Designing a nanobody against an Arenibacter AIG2-like protein

The target is a gamma-glutamylcyclotransferase AIG2-like domain-containing protein from Arenibacter.

Target sequence: MNGKSTIKIQEGKVGMIGYGMLSSLESLEEILGRKYEDPTYWIHLSGLQRAWNFVAPNNDPNFPAEYINYESFYLKNNSAIPYEKSIFLNIIENKDIRLNCTLYFLTHEELALFDQFELGYTRIDVTDRVEEYNFENGKVYAYKALPEYEYDDINDGDKSIIEKRYLDLVLASYDKLGKEHKLEFEQSTLPHDPKLVAPVIHRKIRE

Starting nanobody, numbered sequentially like the target: QVQLQESGGGLVQPGGSLRLSCAASGTDVSLAAAGWYRQAPGKERELVASILLSWSISYAESVEGRFTISRDNVKNTLYLQMNSLKPEDTAMYYCRDYRYDSWGQGTQVTVSS

This is the structural model for those sequences.
């Protein structure tokens, strides 16, 4: 061995990366519907960086109707102001950065549940980017924005918002992990523009 | 699969409050993507509130500020807190799990003047 430990992935299982909301065990278990009993691994992915550049329309017809935001408003100075697009975390190539993240092992059926919540993202194979381990009998995946949802510049004057509740959840996840994990999160994440963050109301349009 | 059972409906005066519960049972009880719907007599079923994970929440305009959806992941139960009830809120209320497209049998809410 080259000095890296080897993980033999159990038959029928696959690795999944949490680099934002899914770095929280609570968030993982919310989707799973069960307690996660296997080891959680804290690892680094080489050459990837977190960025606030997944952007999707709130009423995107490519998404299931149950998950569409119909009419959305951000709150500012006691006013509710309409906005059209929501911003979430993504990963981008940056060979100078190593990304701190969680590694979970799930069945293929369980990973398919996460596909239902990672709308507008696709799985990418990051097995060879894991710095701490080699793997046998399987692959490790992370969710990356599909090209049509990946933006280089969000400073467009259109109403694109990072929902405050989402940002708070992500930040709280890393705060709970301790100061070292929080510092690494900050060092491996392109900073968000604070002006894009707001509390929001999502209103269903009458059908 | 998941089975859903609503409870907590009843008769209440205008301005009153009720809390509806939807208990999930079966092989996958997460309710991570779920919502409350209602159907008044002679009307189409309409969405009242939905929750995706712990942070993505939406409401019908008619209930904004009065109703609150929430979920208890330990009990696998979805809630709808209904305050400042109006006669127009009278309906059969259903919970729905979006992942399995499963519906409960409903609980009646009647707001009488």
């Amino acid at each position: 061995m080259n000095g890296k430990s080897t993980i033999k992935i159990q038959e029928g299982k696959v690795g999944m990366i949490g680099y934002g909301m899914l770095s929280s065990l609570e968030s993982l278990e919310e989707i799973l519907g069960r307690k996660y009993e296997d080891p959680t691994y804290w690892i680094h992915l080489s050459g990837l960086q977190r960025a606030w550049n997944f952007v999707a329309p709130n009423n995107d017809p490519n998404f299931p109707a149950e998950y569409i935001n119909y009419e959305s408003f951000y709150l500012k100075n006691n006013s509710a102001i309409p906005y059209e697009k929501s911003i979430f975390l993504n990963i981008i190539e940056n060979k100078d950065i190593r990304l701190n993240c969680t590694l979970y092992f799930l069945t293929h059926e369980e990973l398919a549940l996460f596909d239902q919540f990672e709308l507008g993202y696709t799985r990418i194979d990051v097995t060879d980017r894991v710095e701490e381990y080699n793997f046998e009998n399987g692959k490790v995946y992370a969710y990356k924005a599909l090209p049509e949802y990946e933006y280089d510049d969000i400073n467009d004057g259109d109403k694109s918002i990072i929902e405050k509740r989402y940002l708070d959840l992500v930040l709280a996840s890393y705060d709970k992990l301790g100061k070292e994990h929080k510092l690494e999160f900050e060092q491996s994440t392109l900073p968000h523009d604070p002006k894009l963050v707001a509390p929001v109301i999502h209103r269903k349009i009458r059908e | 699969q998941v089975q859903l059972q609503e409870s907590g409906g009843g008769l209440v005066q205008p301005g009153g409050s009720l809390r509806l519960s939807c208990a999930a049972s079966g092989t996958d009880v997460s309710l991570a993507a779920a919502g409350w719907y209602r159907q008044a007599p002679g009307k189409e079923r309409e969405l009242v509130a939905s929750i995706l994970l712990s942070w993505s929440i939406s409401y019908a305009e008619s209930v904004e500020g009065r109703f609150t959806i929430s979920r208890d992941n330990v009990k696998n139960t979805l809630y709808l807190q209904m305050n400042s009830l109006k006669p127009e809120d009278t309906a059969m209320y259903y919970c729905r799990d979006y992942r399995y497209d499963s519906w409960g049998q409903g609980t009646q809410v009647t707001v009488s003047s």

Every structure and binding effect described here is a computer prediction, not a measurement.

With the starting nanobody as the baseline, what does W55H+Y59D do? Predicted affinity is far lower, and no reliable pose emerges. In the baseline, Trp55 in CDR2 nestles among the target's Met21, Phe88, Glu163, Arg165, Tyr166 and Leu169, while Tyr59 pairs its backbone with target His202 and Lys204. A smaller, polar histidine would probably fill the tryptophan's site poorly, though the aspartate may share the blame.

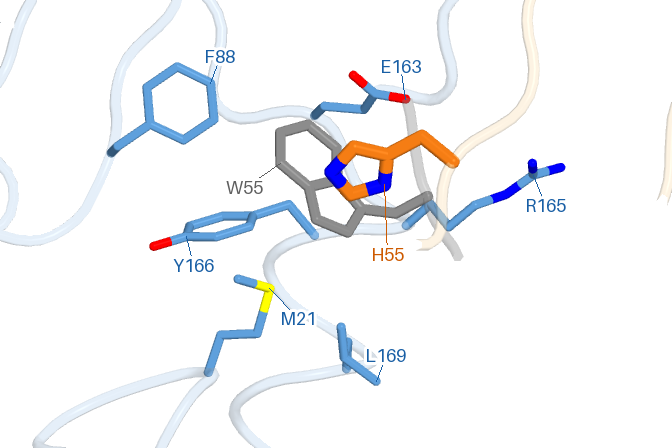
W55H is laid onto the baseline pose near target Met21, Phe88 and Tyr166, with the old side chain gray, the new one orange and the target's residues blue. In every panel, a dashed line is a polar contact in that particular model; the text goes by what most predictions agree on, which may be fewer bonds.

How does S54G+R99N compare? It is expected to be a much weaker binder and cannot be placed with confidence. Ser54 in CDR2 hydrogen-bonds to target Glu30, and Arg99 in CDR3 reaches the backbone of target Ile31 and rests on Phe117. Glycine has no hydroxyl and asparagine lacks arginine's reach, so either change could matter.

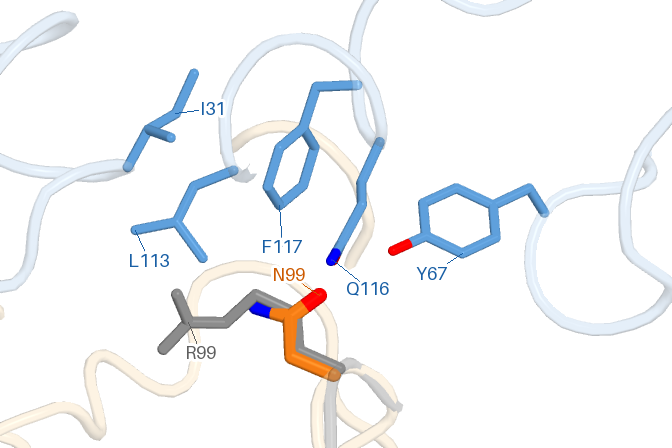
R99N is laid onto the baseline pose beside target Ile31, Gln116 and Phe117.

What happens with S54Y+Y59R? This design is predicted to bind far more weakly, again without a trustworthy pose. Tyrosine may be too bulky for the serine's place beside target Glu30. Arginine at 59 also brings positive charge toward the target's Arg203 and Lys204, and the two effects cannot be separated.

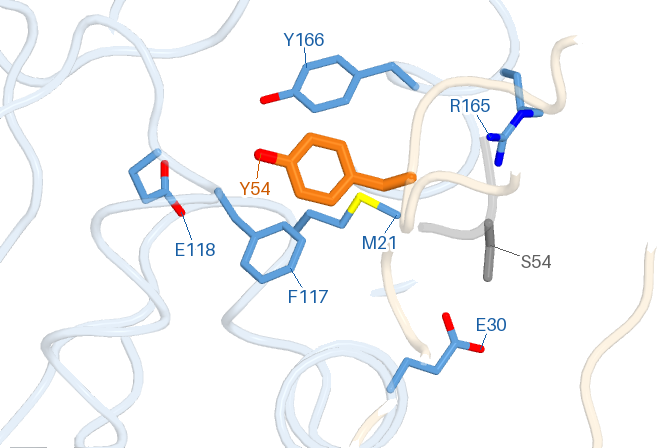
S54Y is shown with target Met21, Glu30 and Phe117.

What is the effect of S58V alone? Predicted affinity is lower. Ser58 in CDR2 lies against target His202 and Lys204, and the valine version has no dependable pose to inspect, so the contacts offer no explanation.

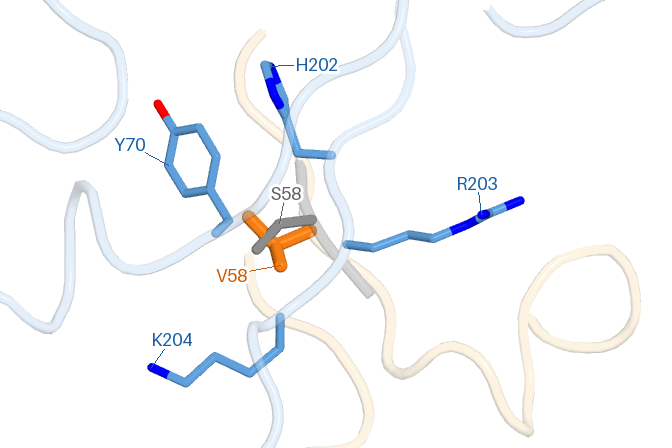
S58V is shown with target Tyr70, His202, Arg203 and Lys204.

Where does Y59R+R96K land? It is expected to be a weaker binder. In CDR3, Lys96 keeps the salt bridge to target Glu66 but loses the packing that arginine provided. Arg59 retains the backbone bond to target His202 and drops the one to Lys204. Frayed pairing with this strand is a plausible cost, though neither change is isolated.

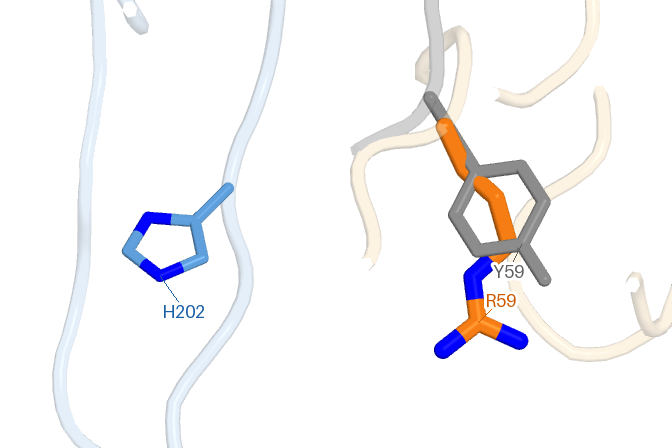
Y59R is shown next to target His202.

What about D28L+Y59W? The design is predicted to bind more tightly and becomes the baseline. Asp28 in CDR1 only grazes the target, whereas Leu28 packs against target Glu109, and removing a negative charge near that acidic helix may help. Trp59 keeps both backbone bonds, suggesting that an aromatic ring suits the position. Elsewhere, binder Arg99 gains contact with target Leu113, and binder Glu61 loses its salt bridge to target Arg203. Credit belongs to the pair, and both changes are carried forward.

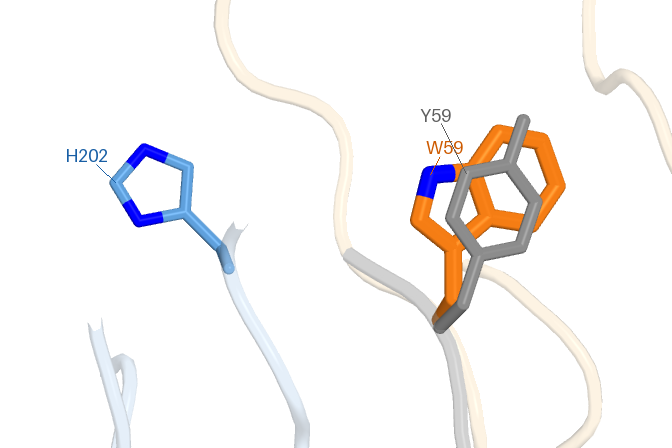
Y59W is shown next to target His202.

How does L53H fare against this baseline? Predicted affinity is much lower. His53 in CDR2 touches the same target residues as leucine, Met21, Ile31 and Phe117, and the only bond lost is between binder Ser58 and target Asn69. The contacts hardly account for so large a drop. One likely reason is that burying a polar ring among hydrophobic side chains is costly.

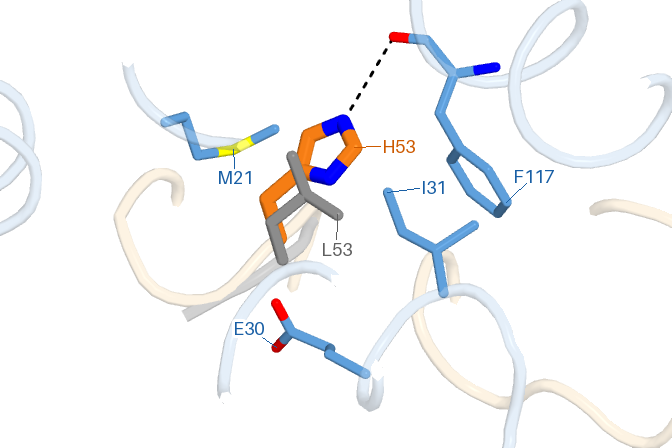
L53H is shown among target Met21, Glu30, Ile31 and Phe117.

What does L28G+S54D bring? A much weaker binder is expected, with no convincing pose. Glycine removes the side chain that leans on target Glu109. Aspartate replaces a serine that now hydrogen-bonds to target Glu30 and Arg165, and its charge could repel the glutamate. Either change might be responsible.

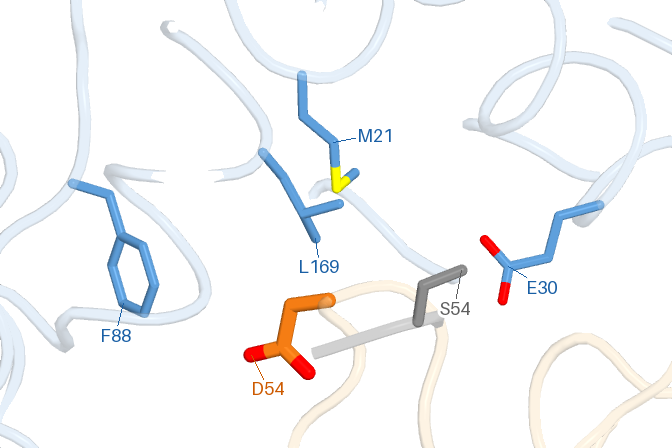
S54D is laid onto the baseline pose near target Met21, Glu30 and Phe88.

And S54L+S58N? This pair is predicted to bind far more weakly, and its placement is uncertain. Leucine adds bulk and cannot reproduce the hydroxyl bond from Ser54 to target Glu30, while asparagine may disturb the fit of Ser58 against target Asn69, His202 and Lys204. Position 54 looks sensitive, but each change there has come with a second one.

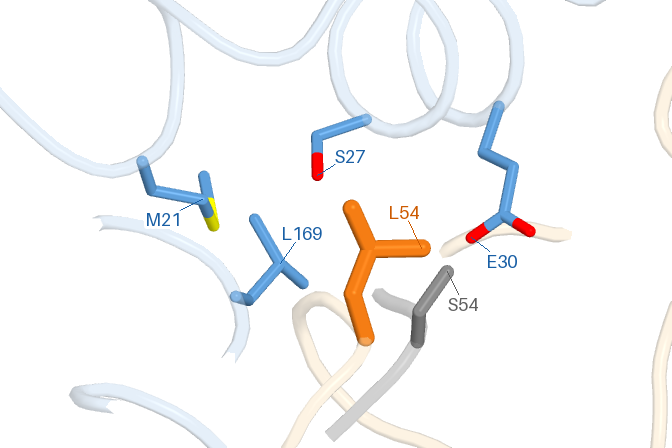
S54L is shown with target Met21, Ser27, Glu30 and Leu169.

What follows from S56N? Predicted affinity is essentially unchanged, so the baseline stays. Serine and asparagine at this CDR2 position both just brush target Asn69 and His202, apparently too short to engage them. The salt bridge from binder Glu61 to target Arg203 returns without evident benefit.

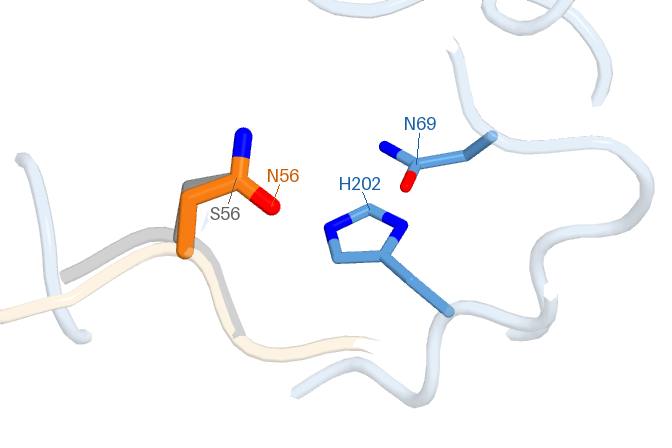
S56N is shown near target Asn69 and His202.

How does V29L turn out? It is expected to be a far weaker binder, and no reliable pose is found. Val29 in CDR1 makes only glancing contact with target Leu32 and Gly33, so lost contacts explain little. Valine may instead support the shape of the loop, or leucine may not fit the available space.

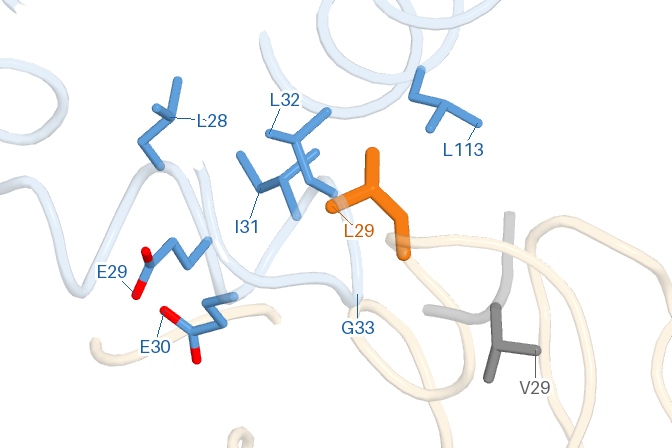
V29L is laid onto the baseline pose near target Ile31, Leu32 and Gly33.

What is the result of L28E+S30A? Predicted affinity falls sharply, and the pose is unresolved. Glu28 would face the like charge of target Glu109. Alanine also removes the hydroxyl with which binder Ser30 bonds to the backbone of target Glu30 and Ile31. Both are plausible penalties, and their shares are unknown.

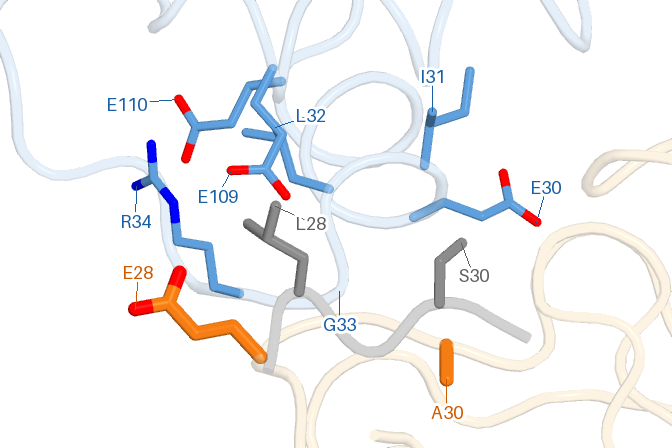
L28E+S30A is laid onto the baseline pose near target Glu30, Ile31 and Glu109.

What does S56R+S58V do? It is predicted to bind more tightly, and both changes enter the baseline. Where Ser56 scarcely met the target, Arg56 forms a salt bridge with Glu163 and hydrogen bonds with Tyr70, Ser86 and His202. Val58 gives up serine's bond to target Asn69 but packs against Tyr70 and the stretch from His202 to Lys204.

Nearby contacts shift too. Binder Leu52 gains target Tyr70 and binder Ser54 settles against target Ile31, while binder Leu53 leaves Met21 and Ile31 and binder Ser30 loses its bond to Glu30. Since S58V alone lowered predicted affinity in the starting nanobody, the long, charged arginine may drive the gain or help valine fit. However, it is never tested alone, and the baseline has also changed.

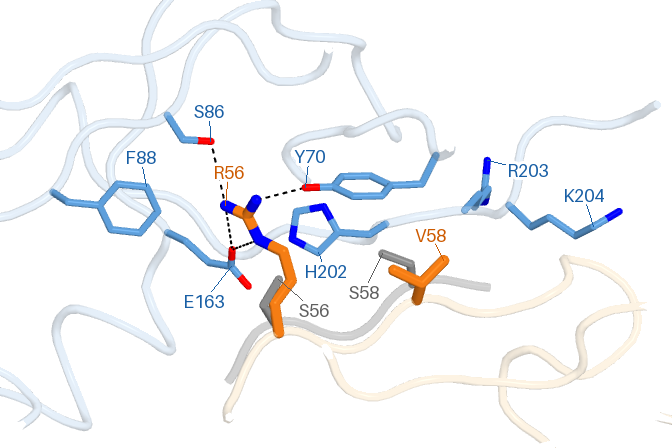
S56R+S58V is shown with target Tyr70, Ser86, Glu163 and His202 through Lys204.

How does A33S+S54T compare? It is expected to bind about as well as the baseline, and neither change is kept. Ser33 in CDR1 adds a hydrogen bond to target Tyr67 but loses alanine's contact with Phe117. Thr54 keeps target Ile31 and adds packing on Glu30, while binder Val58 slips off target Arg203. These exchanges may cancel, and a small hydroxyl side chain seems acceptable at 54.

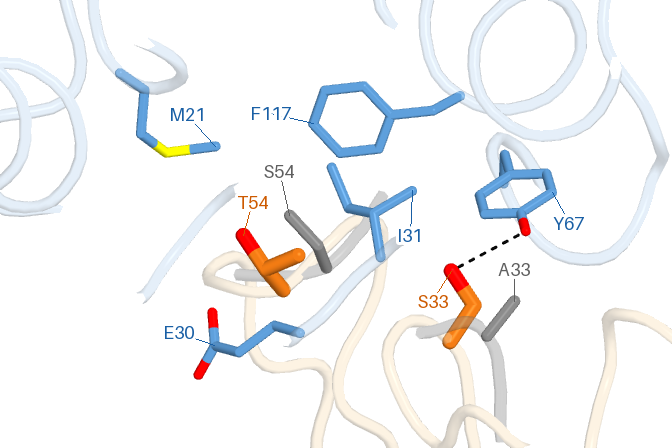
A33S+S54T is shown with target Glu30, Ile31, Tyr67 and Phe117.

What happens with I57E? Predicted affinity is higher, and the change joins the baseline. Ile57 in CDR2 sits at the fringe of target Arg165 and His202, whereas Glu57 forms a salt bridge with Arg165. That charge pairing appears to outweigh the loss of a backbone hydrogen bond between binder Trp55 and the same arginine.

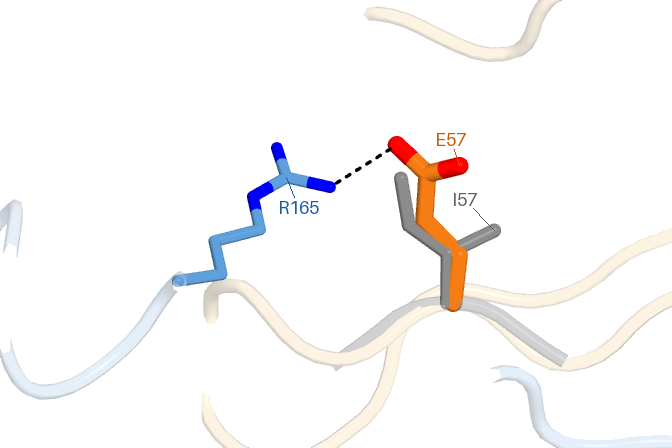
I57E is shown beside target Arg165.

The best design overall carries D28L+S56R+I57E+S58V+Y59W. Its interface is modelled with confidence, and it is predicted to bind far more tightly than the starting nanobody.

Final sequence: QVQLQESGGGLVQPGGSLRLSCAASGTLVSLAAAGWYRQAPGKERELVASILLSWREVWAESVEGRFTISRDNVKNTLYLQMNSLKPEDTAMYYCRDYRYDSWGQGTQVTVSS

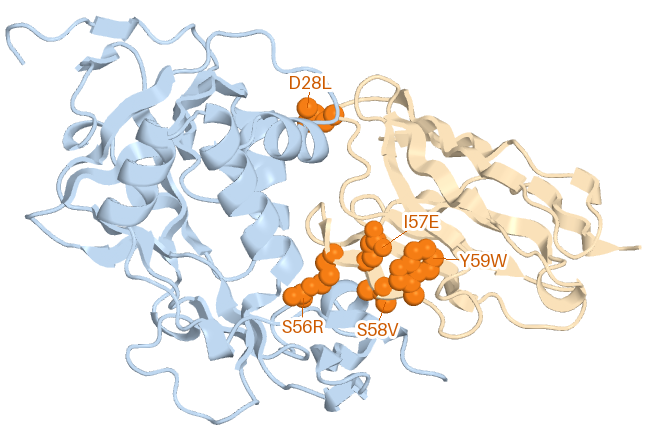
The final complex shows the target in pale blue and the binder in pale orange, with orange spheres for side chains that differ from the start.

The predictions favor a binder whose CDR2 carries most of the interface. They point to a large aromatic at 55 for the site around target Met21, Phe88 and Tyr166, arginine at 56 for Glu163 and its polar neighbors, and glutamate at 57 for Arg165. Valine suits 58 when accompanied by Arg56, and an aromatic at 59 goes with intact backbone pairing to target His202 and Lys204. Position 53 prefers leucine to histidine, and 54 appears to need serine or threonine.

Around this core, the best design has leucine at 28 against target Glu109, valine at 29, serine at 30 bonding to the target backbone, and arginine at 99 against Leu113 and Gln116. Its framework supplies Glu61, Glu64 and Arg71 opposite target Arg206, Arg203 and Glu30, respectively, though these positions are never varied.

The clearest changes to avoid, by predicted affinity, are histidine at 53 and leucine at 29. Evidence from paired changes also argues against charge at 59, glycine or an acid at 28, glycine, aspartate or bulk at 54, histidine at 55, alanine at 30 and asparagine at 99.